# Mutating a minibinder against an AbiEi antitoxin domain protein

The target is a bacterial AbiEi antitoxin C-terminal domain-containing protein.

Target sequence: MHTEMPDIVDTMWFARKDLGLRYPRAAAHRLAQKGELVRLKQGLYIRADRAQDLYVRGQAANRLYGPSYVSFAWALRFYRLIPEDVPHLTSATFKKGKTKRFDTPIGSFFYHDVPQAAYPLSLTFAKDGKKRFLIASPEKALCDELYLKPPLRALKDIPALLFDDMRLDEADFFALDQELLRSLTGAYRSTTLRTFARFLEKKNDRCSSTSL

Starting binder: MTIVEKIRELLKILKGIAKAHPELKEFKKLVENFEKNFKEIKEELGPNHPEYETFFLMVKNKVKAYFEKLRKQ

Predicted starting complex, target first:
């Protein structure tokens, strides 16, 4: 009769009538006290034996605060575009008007607004079997990350930002969909993204004038 | 209408378009993928989960992008 507990559960899962629990919130709390669940926030839990799985962590991020999608430095690392592990899971929101932070036993989750016009663009699912979570495409994650950077006006400083500060590999960067990158920049109304768009235009003109 | 009902209605419309235009094989695959994802999300979530709103926006954006690309051909 007992349904296998999913990797992430909420109070509604414990309140299912086929479980027959008289006190669903107390049952979830008790499992957390036993170390079988890790509480992420009131009413939301992750199985302790699944908490290190990147796809389960990504799904947790989608559920913890929304609507949202995984993006920024954590997504760039997930795609292996940057070399250093990112200790905090980073997600994008829109129209929240603030940065949101959740400190949990499995790490911190951060939520940053992007412009409403940029929010729905170039999103996808990261999948591993039945596990899935909403994430920005590699190109979108890069634009979202650049959106968080301080204003950068000088075109000549873009390569240092990308390849020295962020430590993107140049070959991986130029293997990204360059037309998609250009099309995304306009949705942000950001000084840095405008400078980045000009960088993309200049590289396209010099390197691919015969391939356009 | 709930967000789940909005998604259901959108997918119904998209299925109708795919039926009416069998030559659009890539579009049919796109719609089938949306239906598969929607089914899997519903099996794991309650009716008011915030993931539904982002899924709805994603479907709309991908359909818009598909027809914009098609028009340029």
């Amino acid at each position: 009769m007992h349904t296998e507990m999913p990797d992430i559960v909420d109070t509604m899962w414990f309140a299912r009538k086929d479980l027959g629990l008289r006190y669903p919130r107390a049952a979830a709390h008790r499992l957390a006290q036993k170390g079988e669940l890790v509480r992420l926030k009131q009413g939301l839990y992750i199985r302790a034996d699944r908490a290190q799985d990147l796809y389960v962590r990504g799904q947790a991020a989608n559920r913890l605060y929304g609507p949202s999608y995984v993006s920024f430095a954590w997504a760039l690392r997930f795609y292996r575009l940057i070399p250093e592990d990112v200790p905090h899971l980073t997600s994008a929101t829109f129209k929240k008007g603030k940065t949101k932070r959740f400190d949990t036993p499995i790490g911190s989750f951060f939520y940053h607004d992007v412009p409403q016009a940029a929010y729905p663009l170039s999103l996808t699912f990261a999948k591993d079997g039945k596990k899935r979570f909403l994430i920005a495409s590699p190109e979108k994650a890069l634009c979202d990350e650049l959106y968080l950077k301080p204003p950068l006006r000088a075109l000549k400083d873009i390569p240092a930002l990308l390849f020295d500060d962020m430590r993107l590999d140049e070959a991986d960067f130029f293997a990204l969909d360059q037309e998609l990158l250009r099309s995304l920049t306009g949705a942000y109304r950001s000084t840095t993204l405008r400078t980045f768009a000009r960088f993309l235009e200049k590289k396209n003109d010099r390197c691919s004038s015969t391939s356009l | 209408m709930t967000i789940v009902e909005k998604i259901r209605e959108l997918l119904k419309i998209l299925k109708g378009i795919a039926k009416a235009h069998p030559e659009l094989k890539e579009f049919k695959k796109l719609v089938e993928n949306f239906e598969k994802n929607f089914k899997e999300i519903k099996e794991e979530l309650g009716p008011n989960h915030p993931e539904y709103e982002t899924f709805f926006l994603m479907v709309k954006n991908k359909v818009k992008a598909y027809f914009e690309k098609l028009r340029k051909q």

All structures and binding effects described here are computed predictions, not laboratory measurements.

## Trial 1: F55V + L57F

On binder helix 3, F55 rests against target F125, and L57 against target F94 and Y119. The F55V + L57F variant is predicted to lose much of the starting design's affinity.

Both new side chains keep those partners and V55 adds target L134, but binder K62 loses its hydrogen bond to the target's L123 backbone. Shrinking one side chain while enlarging another may shift the helix, though neither mutation can be blamed alone.

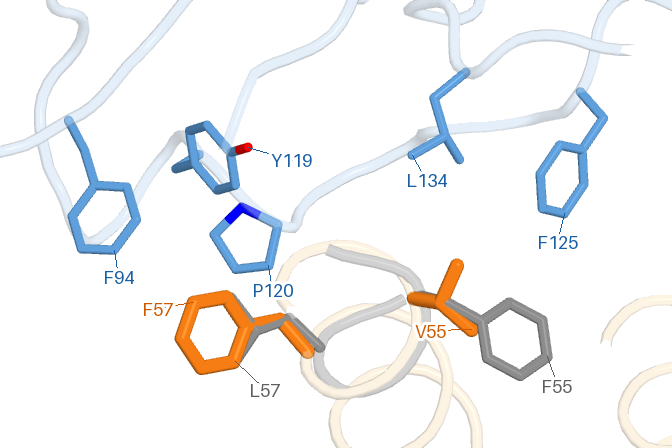
F55V + L57F near target F94, Y119, F125 and L134, with old side chains gray, new ones orange and target residues blue. Only one of the repeated predictions is pictured each time, with dashes for its possible hydrogen bonds; a bond that most other predictions lack is treated as absent in the text.

## Trial 2: E53M + N61F

Also on helix 3, binder E53 touches target P67, and N61 touches target P120 and L121. This variant is modelled as a far weaker binder than the working design, which is still the starting sequence.

It cannot be placed reliably on the target, so there are no contacts to explain the loss.

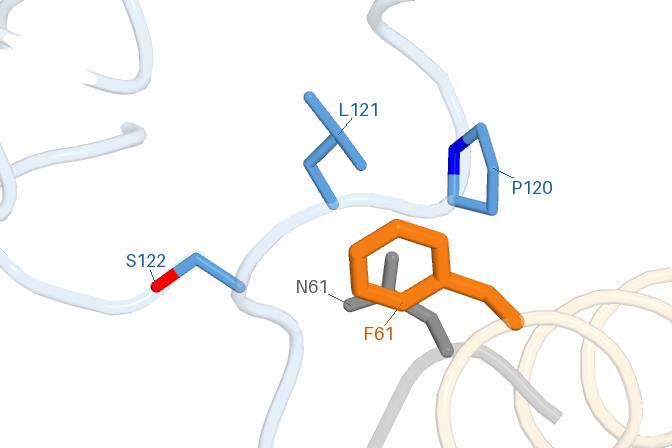
N61F beside target P120, L121 and S122.

## Trial 3: E40L

E40, on binder helix 2, forms a salt bridge with target R132. E40L is expected to make the design bind much worse.

Leucine still lies against R132, but the charge pairing goes, as does binder N37's hydrogen bond to target K127. In this sequence, nonpolar contact apparently cannot repay those losses.

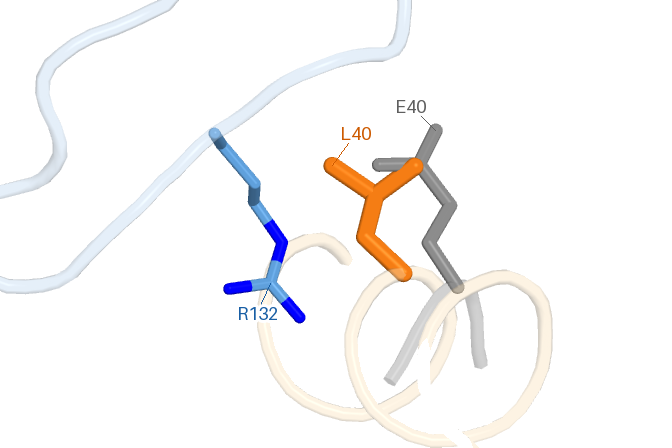
E40L next to target R132.

## Trial 4: N33D

Binder N33, on helix 2, has no consistent contact with the target. The N33D variant is predicted to gain affinity and becomes the working design.

D33 finds no steady partner either, so direct contacts don't explain the gain. Longer-range attraction to target K127 is one possibility.

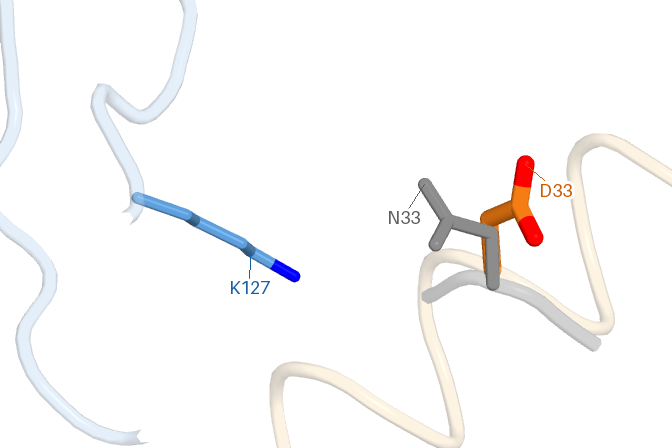
N33D with target K127.

## Trial 5: E51D

Early in helix 3, binder E51 sits against target N62. The E51D variant is computed to be a weaker binder than the working design.

D51 keeps that contact and adds target L134. Meanwhile, target R132 trades a salt bridge with binder E44 for a hydrogen bond with binder N37, possibly a poor exchange.

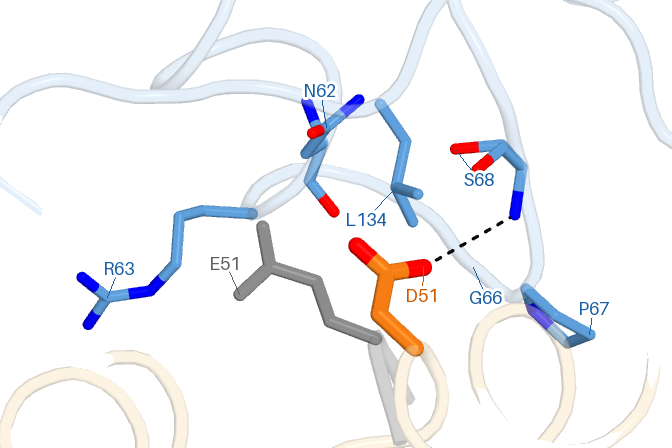
E51D among target N62, R63 and L134.

## Trial 6: I41N + N61F

Binder I41, on helix 2, meets target F125, while N61 meets target P120 and L121. Together, the mutations make predicted binding much worse.

No dependable bound structure emerges. Asparagine plausibly suits the F125 ring poorly, but N61F also features in trial 2's loss, and neither is tested alone.

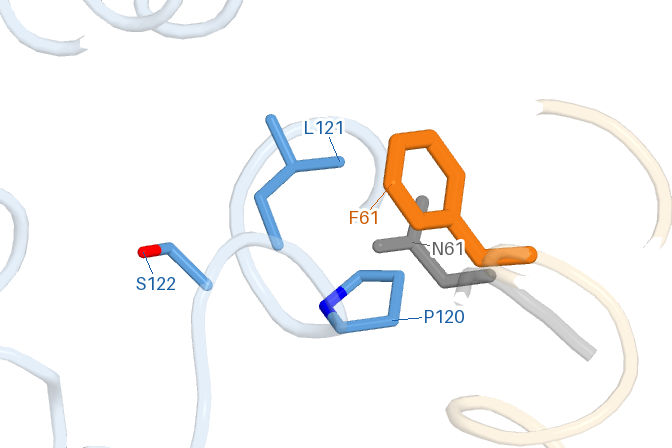
N61F near target P120, L121 and S122.

## Trial 7: E40L

In the working design, which now carries D33, binder E40 still pairs with target R132. The E40L variant is predicted to gain affinity and is carried forward.

L40 lies against target K130 and R132. Binder D33 now forms a salt bridge with target K127, binder N37 moves its hydrogen bond from K127 to R132, and binder E44 switches from R132 to target K131. Only N33D separates this design from trial 3, so leucine's value depends on its neighbors, probably because D33 can take over K127.

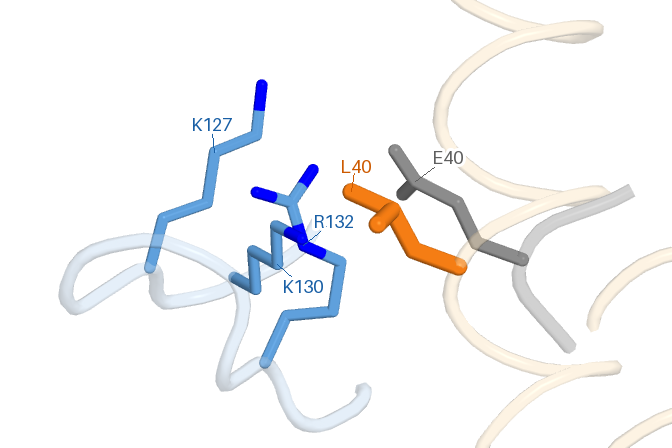
E40L with target K127, K130 and R132.

## Trial 8: L45E + T54L

Binder loop residue L45 touches target R63. T54, on helix 3, hydrogen bonds to target Y119 and nestles against it and L134. The double mutant is modelled as a far weaker binder than the working design.

Its placement is too uncertain to read contacts from. Leucine lacks threonine's hydroxyl and may crowd the site, but L45E could also be responsible.

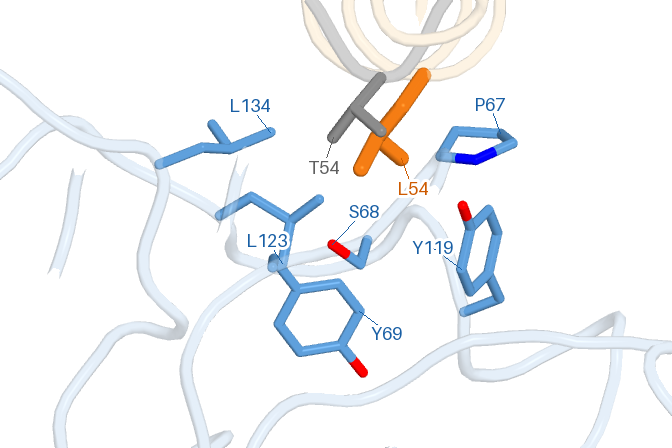
T54L among target P67, Y119, L123 and L134.

## Trial 9: N37D + K62N

On binder helix 2, N37 touches target F125 and hydrogen bonds to R132. On helix 3, K62 hydrogen bonds to the target's L123 backbone. The pair is expected to make the design bind better, and both mutations join the working design.

D37 stays on F125 and forms salt bridges with target K127 and R132, while binder N62 preserves the backbone bond. Binder D33 and E44 give up their salt bridges to target lysines, and E44 settles against target R63. An acid between basic side chains is an attractive explanation, but the credit cannot be divided.

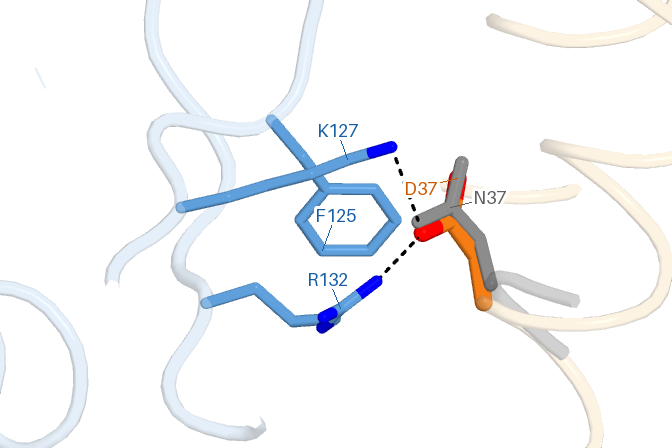
N37D beside target F125, K127 and R132.

## Trial 10: L40E + T54S

Binder L40 contacts target K130 and R132, and T54 contacts target Y119 and L134. This variant is predicted to lose a great deal of affinity.

E40 recovers its salt bridge to R132 but leaves K130. S54 retains the Y119 hydrogen bond without threonine's snug fit against Y119 and L134. Lost nonpolar contact at either position, or both, is the likely cost.

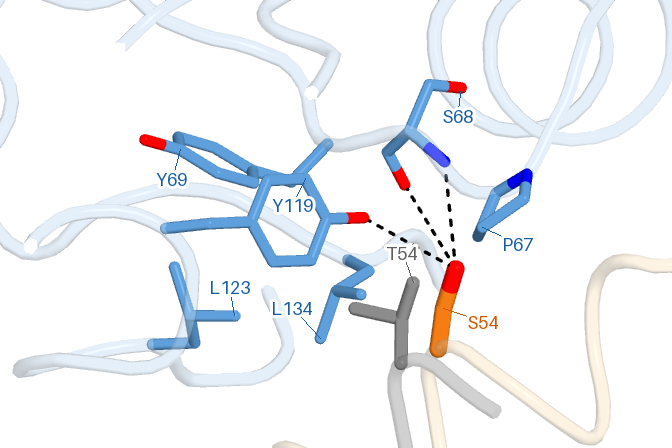
T54S among target Y119, L123 and L134.

## Trial 11: E51K + N62R

Binder E51 now touches target L134, and binder N62 bonds to the target's L123 backbone. The variant is computed to be a much weaker binder than the working design.

K51 contacts target N62 and L134 and hydrogen bonds to the R132 backbone. However, binder R62 only grazes target L123 and T124, and binder M58 comes off L134. The missing L123 bond may matter, as may extra positive charge near the target's arginines.

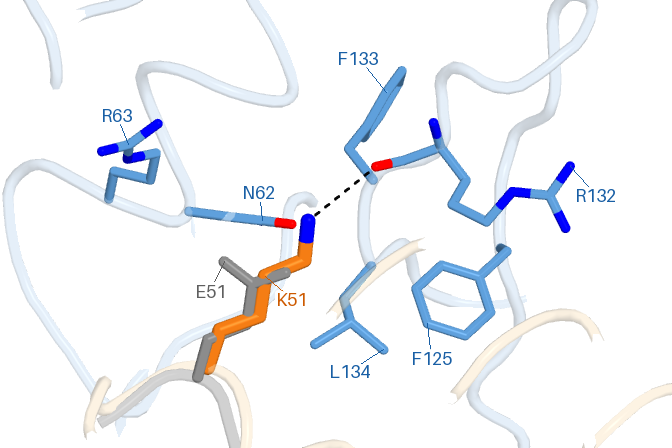
E51K near target N62, R63, R132 and L134.

## Trial 12: N62M

Here binder N62, the partner of the target's L123 backbone, changes alone. N62M makes modelled binding far worse.

Methionine merely brushes L123, and binder E44 no longer rests against target R63. Lysine and asparagine can donate a side-chain hydrogen bond and methionine cannot, which suggests that this bond matters.

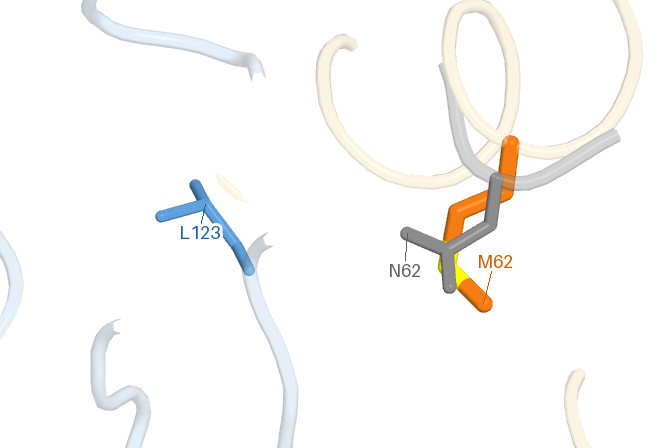
N62M beside target L123.

## Trial 13: D37E

Binder D37 touches target F125 and pairs with K127 and R132. The D37E variant is predicted to lose affinity.

E37 keeps these interactions and also leans on R132, but binder L40 loses target K130. The longer acid may disturb the neighboring fit despite having the same charge.

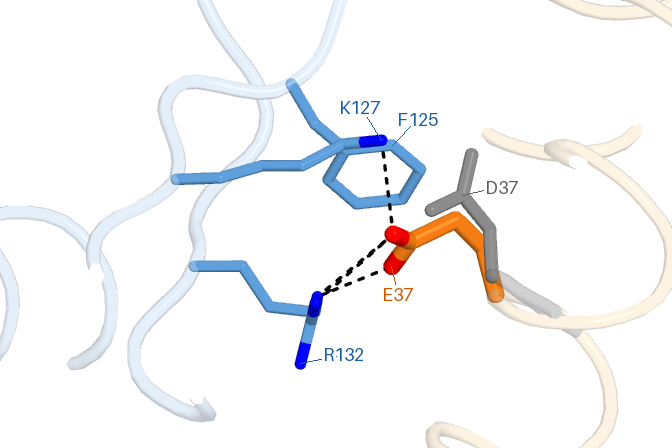
D37E with target F125, K127 and R132.

## Trial 14: M58V

M58, on binder helix 3, spreads across target L123, T124, F125 and L134. The M58V variant is expected to be a far weaker binder than the working design.

Valine reaches only L123, while binder E44 and E53 lose target R63 and P67, respectively. A short, branched side chain probably cannot fill this largely hydrophobic patch.

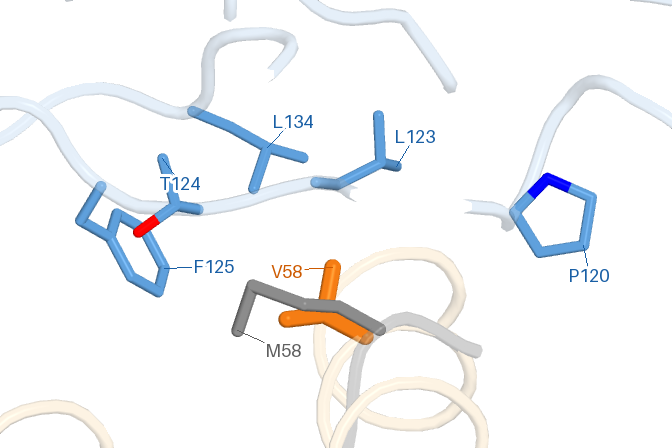
M58V facing target L123, T124, F125 and L134.

## Trial 15: G16A

G16, on binder helix 1, makes no lasting target contact. G16A leaves predicted binding about the same and is not kept.

Alanine doesn't engage the target either. It generally suits helices better than glycine, but no binding benefit shows here.

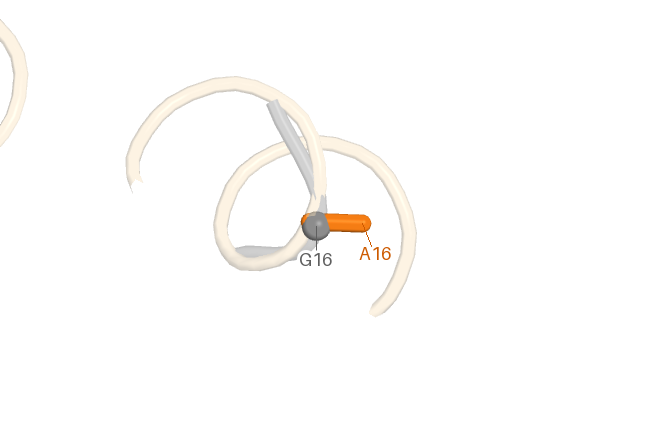
G16A, with no target residue close enough to draw.

## Trial 16: H49N + E51A

Binder loop residue H49 lies against target R63, and E51 against target L134. This variant is predicted to lose affinity.

Both smaller replacements scarcely reach their partners, and binder E44 no longer rests against R63. Thinner contact is the likely cause, with each mutation's share unknown.

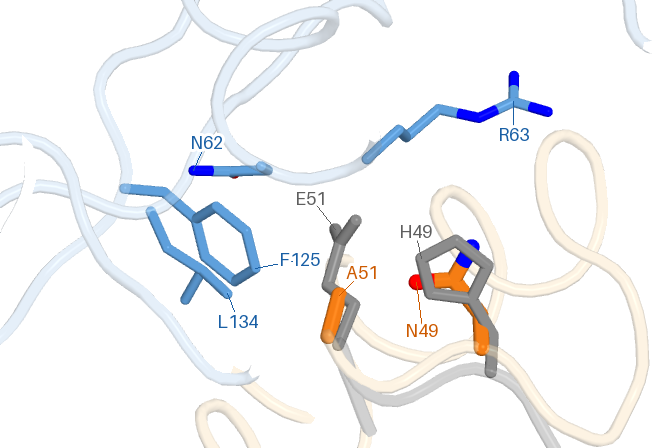
H49N + E51A near target N62, R63 and L134.

## What this target wants from a binder

The best design is N33D + N37D + E40L + K62N. It has a confidently modelled interface and is predicted to bind far better than the start.

Final sequence: MTIVEKIRELLKILKGIAKAHPELKEFKKLVEDFEKDFKLIKEELGPNHPEYETFFLMVKNNVKAYFEKLRKQ

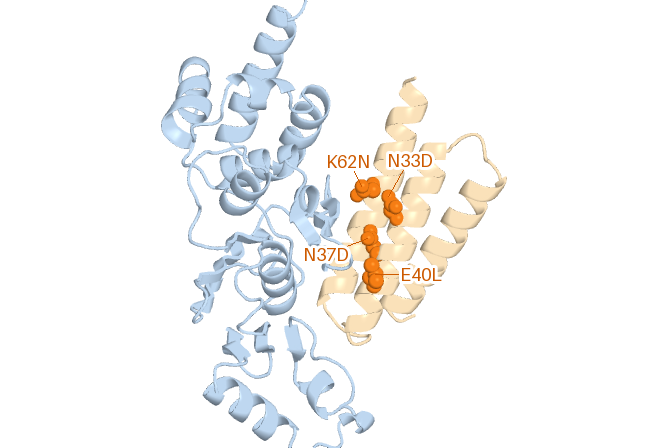
The final complex, with the target pale blue, the binder pale orange and the mutated side chains as orange spheres.

The predictions favor a hydrophobic center, with a long side chain at binder M58 covering target L123, F125 and L134. Binder I41 and F55 add contact with F125, while L57 and the hydrogen-bonding T54 meet target Y119. Those supporting positions are only mutated in pairs, so their individual needs are less certain.

Around that center, the predictions favor aspartate at binder 33 and 37, near the basic patch of target K127 and R132, and leucine at 40 once D33 is present. Binder 62 does best with a donor that fits the target's L123 backbone, as asparagine and lysine do. Binder E44, L45 and H49 cover target R63.

For predicted affinity, avoid shrinking binder M58 or E51, lengthening D37, or giving up the hydrogen bond at position 62.